The binder covered a long helical surface on a DNA-binding protein from Lactiplantibacillus. This surface began with a cluster of acidic residues, continued as a hydrophobic strip, and ended at a lysine and two tyrosines.

Target sequence: MMISMQNDDDEFINAVAVAVADKIMPQLEMLVKKYYTPDQGLNQQQAASMLGCSVDTLKDFYYYQPGFPHFKKGTKDSFSQKALENWMSDNQIRV

The starting design was a three-helix minibinder of 77 residues: SARMAILAKLDLIYDLLKEFVESDLSTREIGRNLRAAKKAAHEVIDIRRQNFSPDHVKQVEDFFAVFLKTVDEMLAN

The predicted pose of the binder on its target:
């Protein structure tokens, strides 16, 4: 017969479950929504607004910048919100 | 102790993920935090395999299964 301290271990394992479910997973889900969904597409106006510029400036300046996300599919330009955020972060001068 | 080590790893995972929510991290910085969180999650699993019953090990592996799959998918992209 095994003598078990399962109540203490069971309580600890349940605390691990609560921490993963209530603290860790919500943070990961928010990160996934912001980062993992690069296919959440922006149109030209939305992309320009995110960059703080006109659609003309988007097309005439930003389209030609190194590493700037390019459009795909049909007659509509589409921009990954995450790719634009990363590009902006990589191309900012921090003071 | 094994329990204290596990709790420290959980706190580390939480802090690594919380930084993304509270700050505007780059994709590279998020990737570094995800790799560190993945390492810590595996260490939790390994510590439990050494110190707890097989039933409890499987339970905690199941708690992390979705987390690790999600992290791996993000790191692959």
């Amino acid at each position: 017969m095994m003598i078990s301290m399962q109540n203490d271990d069971d309580e600890f394992i349940n605390a691990v479950a609560v921490a993963v479910a209530d603290k860790i997973m919500p943070q990961l889900e928010m990160l996934v929504k912001k980062y993992y969904t690069p296919d959440q597409g922006l149109n030209q106006q939305q992309a320009a607004s995110m960059l703080g510029c006109s659609v003309d400036t988007l097309k005439d300046f930003y389209y030609y910048q190194p590493g700037f996300p390019h459009f795909k599919k049909g007659t509509k330009d589409s921009f990954s919100q995450k790719a634009l955020e990363n590009w902006m972060s990589d191309n900012q001068i921090r003071v | 102790s094994a329990r204290m080590a596990i709790l420290a790893k959980l706190d580390l995972i939480y802090d690594l993920l919380k930084e993304f929510v509270e700050s505007d991290l780059s994709t590279r910085e998020i990737g570094r935090n995800l790799r560190a969180a993945k390492k810590a999650a595996h260490e939790v699993i390994d510590i439990r395999r050494q110190n707890f019953s097989p039933d409890h090990v499987k339970q905690v592996e199941d708690f992390f299964a979705v987390f690790l799959k999600t992290v791996d998918e993000m790191l692959a992209n």

All structures and effects described here were computed rather than measured, and real binding may differ.

Binder helices 1 and 3 ran along the strip from target Phe12 to Leu31, while the start of helix 2 lay near target Tyr35. Each step altered the best design so far, called the reference, and was compared with it.

The first step was T70I, in helix 3, where the threonine rested against target Leu28. The substitution was expected to leave binding about as it was, and it was not kept. Isoleucine met the same leucine, and binder Phe20 gained a backbone hydrogen bond with target Tyr35. Both side chains branch at the beta carbon, which may have made them interchangeable here.

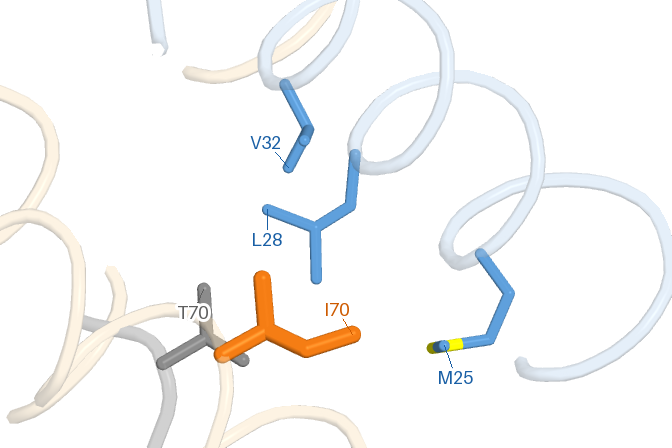
T70I is shown with the old side chain in gray, the new one in orange, and target Met25, Leu28 and Val32 in blue. Here and below, any dashes link polar atoms that lie close in one sampled model; only those that persist from model to model count as bonds in the text.

The binder was next altered by F20S and T27L. Phe20, in helix 1, lay against target Leu31, while Thr27, in helix 2, had no steady partner. The predicted grip tightened greatly, and this variant became the reference. Ser20 still touched target Leu31, binder Val21 joined it there, and both formed backbone hydrogen bonds with target Lys34. Leu27 reached target Tyr35. Removing the bulky ring may have let helix 1 settle closer, although the paired change could not assign credit.

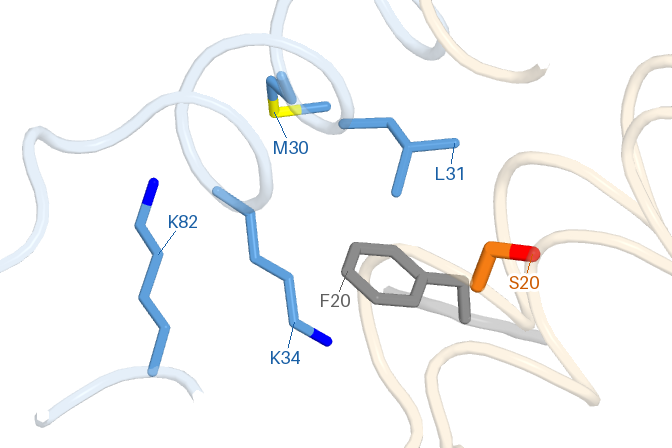
F20S is shown beside target Met30, Leu31, Lys34 and Lys82.

R3M and S26K followed. Arg3, in helix 1, contacted target Asp8 and Phe12 and formed a salt bridge with Asp9; the loop residue Ser26 grazed target Ser89. According to the model, the pair likely diminished binding severely, and it was discarded. The variant could not be placed reliably on the target. Losing a positive charge beside the acidic cluster was a plausible cause, but the new lysine may have contributed.

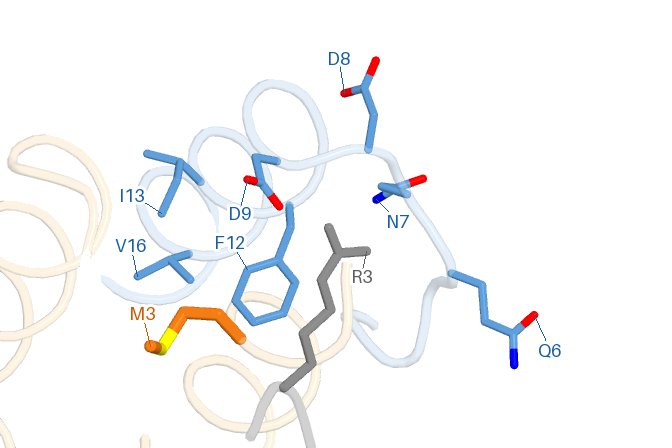
R3M is overlaid on the earlier pose near target Asp8, Asp9 and Phe12.

The next step combined F67H and M74Y in helix 3. Phe67 covered target Ile24, Met25 and Leu28, and Met74 nestled among target Leu31, Val32, Tyr35 and Tyr36. Following these substitutions, the binder was predicted to hold far less tightly, so the reference stood. No dependable bound arrangement emerged. Histidine may have been too polar for the strip, or tyrosine too large and rigid for the space around methionine.

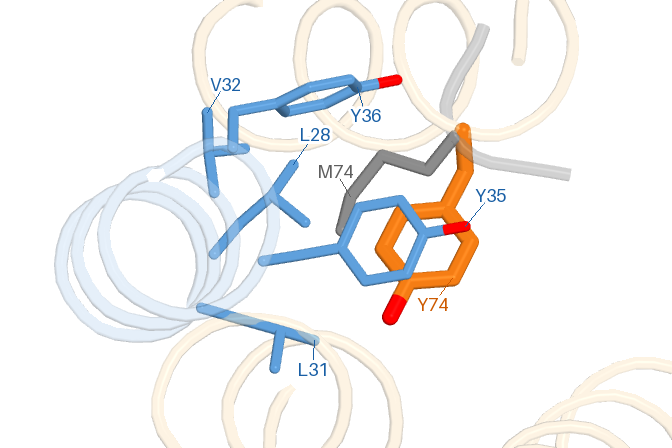
M74Y is overlaid on the earlier pose among target Leu31, Val32, Tyr35 and Tyr36.

D24I and L27S changed a loop aspartate with no steady contact and the leucine that lay on target Tyr35. They were expected to leave binding much the same and were not retained. Ile24 brushed target Glu85 and Ser89, and Ser27 made a backbone hydrogen bond with target Asn86. Binder Ile30 and Leu34 lost target Leu31, and binder Val71 lost target Leu28, so gains and losses may have cancelled.

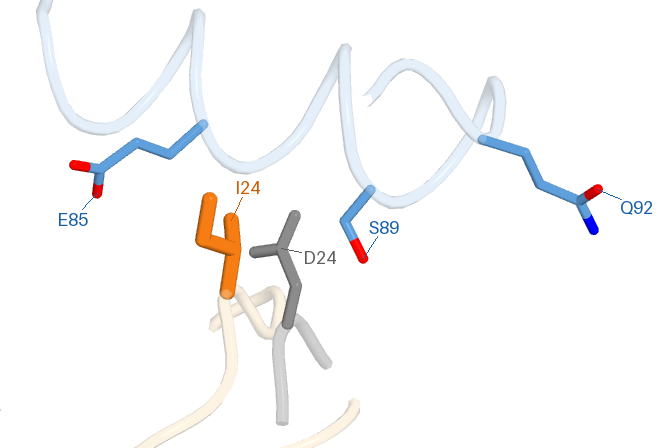
D24I is shown near target Glu85, Ser89 and Gln92.

The binder was then given D11E and M74E. Asp11, in helix 1, made no lasting contact, whereas Met74 sat in the hydrophobic group around target Val32 and Tyr35. The modelled grip loosened sharply, and both substitutions were dropped. Glu11 remained unengaged, and Glu74 touched only target Val32. The likelier cause lay at position 74, since a carboxylate is costly to bury among nonpolar groups.

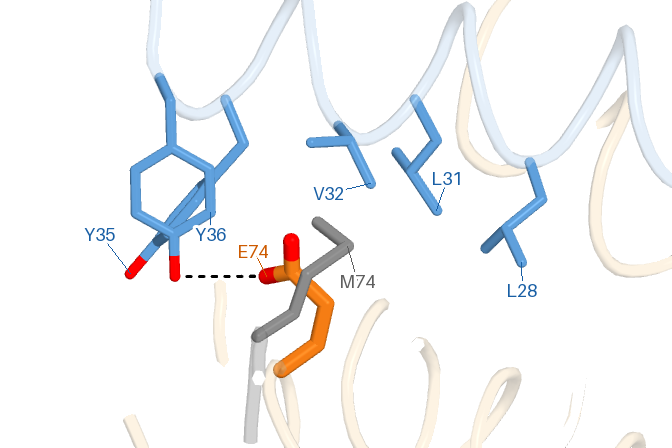
M74E is shown with target Leu28, Leu31, Val32, Tyr35 and Tyr36.

V66I enlarged a helix 3 valine that leaned on target Met25. By the model's account, it likely had little effect on binding, and valine stayed. Isoleucine only skimmed the methionine, suggesting that its extra carbon found no useful space to fill.

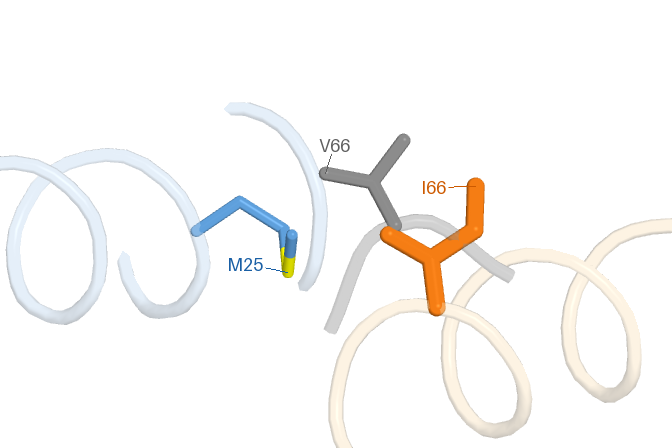
V66I is shown beside target Met25.

L27T and G31K came together in helix 2. Leu27 contacted target Tyr35, and Gly31 had no steady contact. Afterward the binder was predicted to hold more tightly, and it became the reference. The restored Thr27 lay against target Tyr35, which Lys31 touched lightly. Binder Leu10 and Lys18 gained target Ile24 and Gln27, respectively, while binder Leu34 and Val71 lost their packing. Replacing a flexible glycine may have steadied the helix, though neither substitution was tested alone.

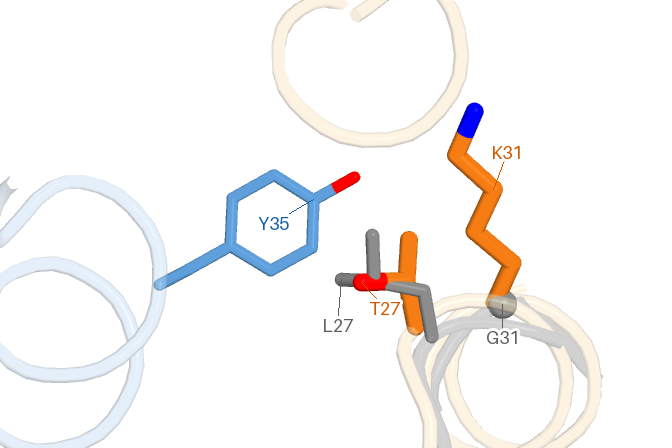
L27T and G31K are shown near target Tyr35, with the old binder overlaid on the new pose.

M74F changed only the methionine, which then contacted target Leu31, Val32, Tyr35 and Tyr36 and shared a backbone hydrogen bond with Tyr35. It was expected to weaken binding and was rejected. Phenylalanine kept only the packing against Tyr35. Binder Leu34 and Val71 regained their contacts, and Lys18 lost its own. Hydrophobicity alone seemed insufficient: a flexible methionine could probably follow contours that a flat ring could not.

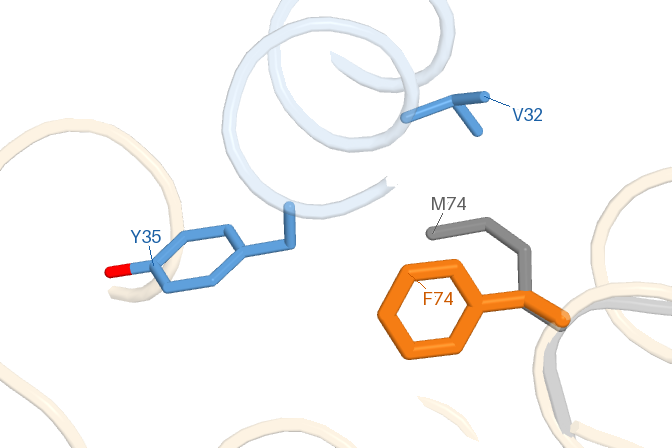
M74F is shown beside target Val32 and Tyr35, with the old binder overlaid on the new pose.

Helix 1 was next altered by L7I and S20Q. Leu7 rested on target Phe12; Ser20 touched target Leu31 and had a backbone hydrogen bond with Lys34. The computed grip became far looser, and the pair was set aside. Both new residues preserved those contacts, but binder Thr27, Ile30 and Phe63 lost target Tyr35, Leu31 and Val20, respectively. A longer side chain at position 20, or beta branching at position 7, may have shifted how the bundle sat.

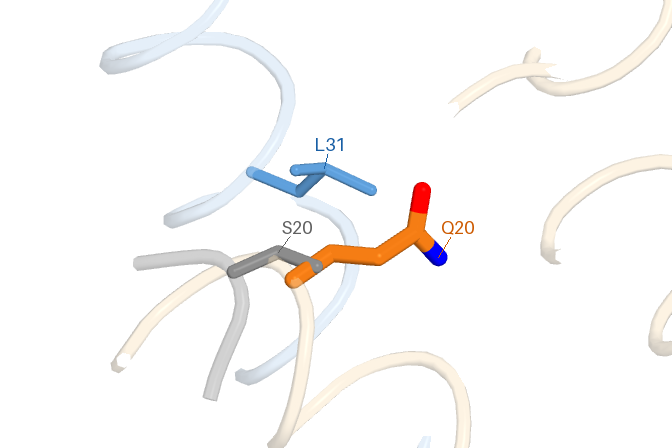
S20Q is shown beside target Leu31.

R48V replaced a helix 2 arginine that by then only grazed target Ile13. The model indicated that it likely enhanced binding, and the variant became the reference. Valine touched Ile13 just as lightly, so the contacts did not explain the gain. One possibility was that a long, charged side chain had been unfavorable beside this hydrophobic patch.

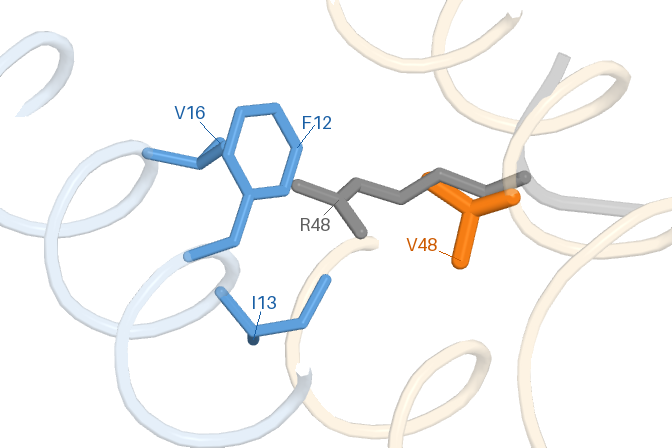
R48V is shown with target Phe12, Ile13 and Val16.

L7K and E73M changed the leucine on target Phe12 and a helix 3 glutamate at the fringe of target Tyr36. With them, the binder was predicted to hold about as tightly as the reference, which was kept. Both contacts persisted, and binder Asn77 gained a hydrogen bond to target Tyr36. The hydrocarbon stem of lysine could apparently stand in for leucine against the ring.

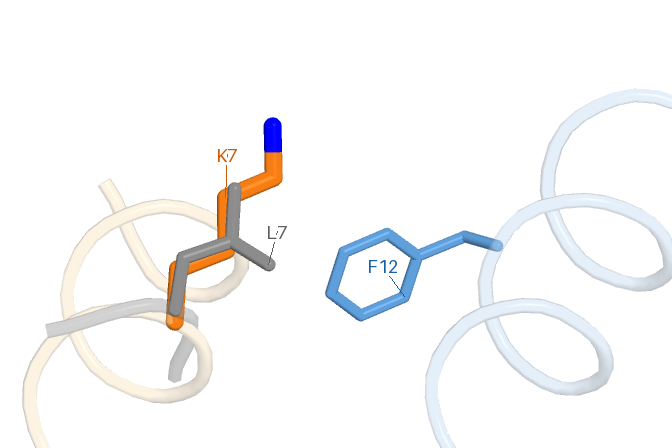
L7K is shown beside target Phe12.

K31L was paired with F67L. Lys31 brushed target Tyr35, and Phe67 spanned target Ile24, Met25 and Leu28. The pair was expected to leave binding essentially unchanged and was not adopted. Leu31 of the binder settled against target Tyr35, while Leu67 reached only target Met25 and Leu28. Binder Leu17 lost target Ile24, and Met74 lost both target Leu31 and its backbone hydrogen bond. Closer packing in helix 2 may have offset these losses.

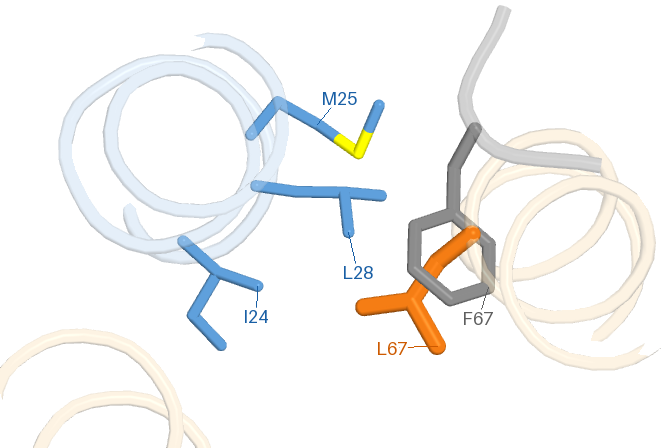
F67L is shown with target Ile24, Met25 and Leu28.

The binder then received S23G and F63A. The loop residue Ser23 had a backbone hydrogen bond with target Lys34, and Phe63, in helix 3, covered target Ile13, Val16, Ala17 and Val20. The predicted grip stayed about the same, and the reference remained. Glycine kept the hydrogen bond, which needed no serine side chain. Ala63 reached only target Ala17 and Val20, and binder Lys18 lost target Gln27. However, binder Val48 and Val71 closed onto target Ile13 and Leu28, perhaps compensating for the missing ring.

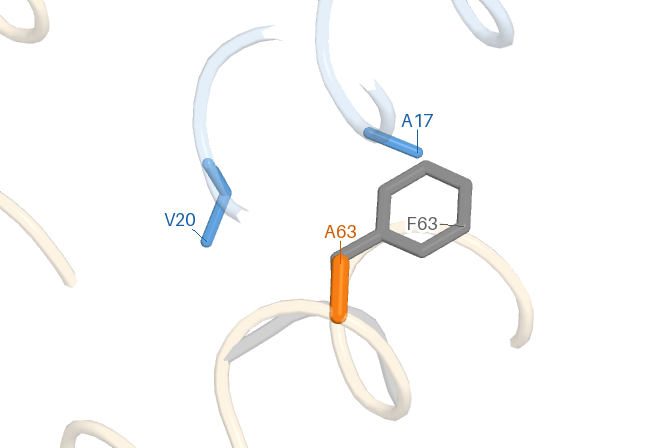
F63A is shown near target Ala17 and Val20, with the old binder overlaid on the new pose.

L12E was combined with T70I. Leu12, in helix 1, had no steady target partner, and Thr70 still met target Leu28. From the model's prediction, these likely made little difference to binding, and neither was carried forward. Glu12 stayed out of the interface, and Ile70 met the same leucine. Binder Arg3 gained a hydrogen bond to the backbone of target Asp8, and Val71 touched target Leu28. Added hydrophobicity at position 70 again seemed to offer little.

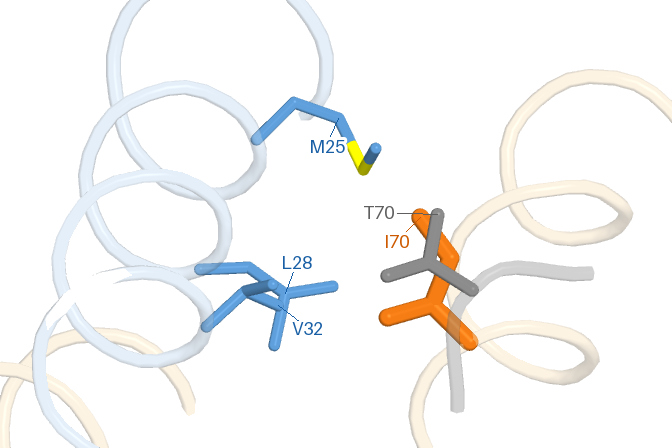
T70I is shown with target Met25, Leu28 and Val32.

L34R placed a charge in helix 2 where leucine had lightly touched target Leu31. Following this substitution, the binder was predicted to hold less tightly, so leucine was retained. Arginine formed a hydrogen bond to target Tyr36, but binder Lys18, Thr27 and Ile30 lost target Gln27, Tyr35 and Leu31, respectively. Accommodating the long side chain probably cost more in packing than the bond returned.

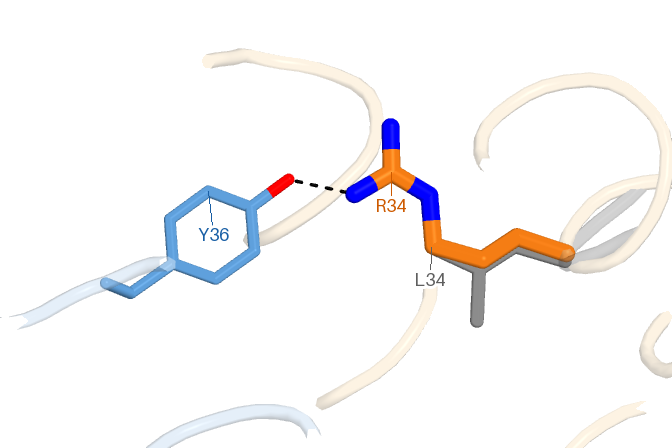
L34R is shown beside target Tyr36, with the old binder overlaid on the new pose.

V48S and E73Y changed two peripheral residues, Val48 near target Ile13 and Glu73 near target Tyr36. They were expected to leave binding about as it was and were not kept. Ser48 had no steady contact, while Tyr73 lay against target Tyr36. Binder Val60 lost target Ile13, and Met74 lost its backbone hydrogen bond. The aromatic contact may have balanced these losses, or position 48 may simply have needed a short, uncharged residue.

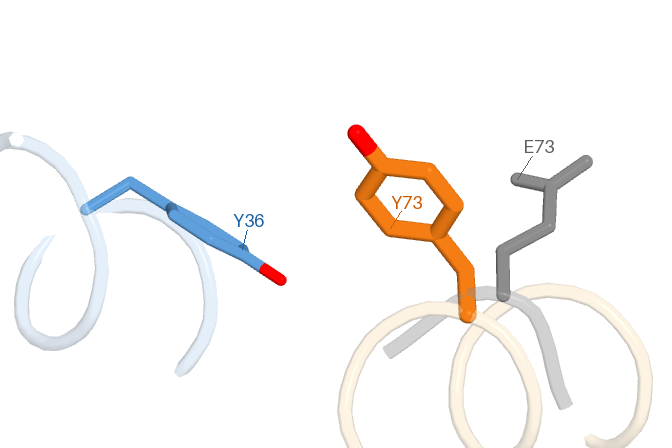
E73Y is shown beside target Tyr36.

The best design of the series carried F20S, G31K and R48V, with position 27 returned to threonine. It had a confidently modelled interface and was predicted to bind far better than the starting design.

Final sequence: SARMAILAKLDLIYDLLKESVESDLSTREIKRNLRAAKKAAHEVIDIVRQNFSPDHVKQVEDFFAVFLKTVDEMLAN

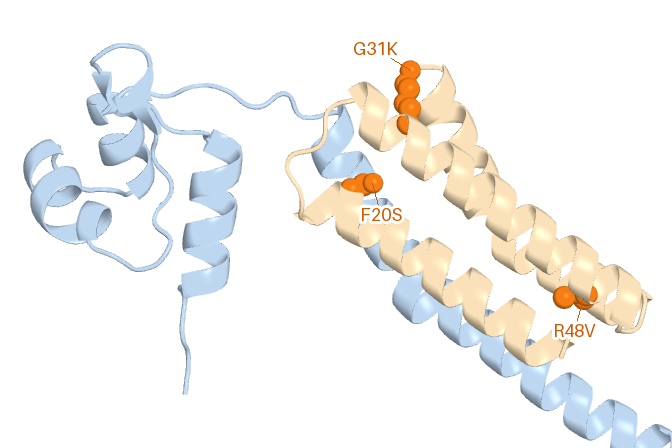
The whole final complex is shown with the target in pale blue, the binder in pale orange, and the side chains that differ from the start as orange spheres.

Overall, the predictions favored continuous nonpolar cover of the target's strip. Binder Ile6, Leu7 and Phe52 surrounded target Phe12; binder Leu10, Ile13, Leu17, Phe63, Phe64 and Phe67 covered the middle; and binder Val21, Ile30 and Met74 enclosed target Leu31. Polar contacts secured the ends, with binder Arg3 and His56 meeting target Asp9 and Asp10, and backbone hydrogen bonds linking binder positions 20, 21 and 23 to target Lys34.

The clearest preference was for flexible, hydrophobic methionine at binder position 74, and a short, uncharged residue was favored over arginine at 48. Paired substitutions suggested, less firmly, a positive charge at 3, a small residue at 20, a helix-forming residue at 31 and a hydrophobic one at 67. Positions 63, 66, 70 and 73 tolerated the replacements tried. The predictions argued against rings or a negative charge at 74, bulk at 20, and arginine at 34, where a new hydrogen bond came at the expense of the surrounding packing.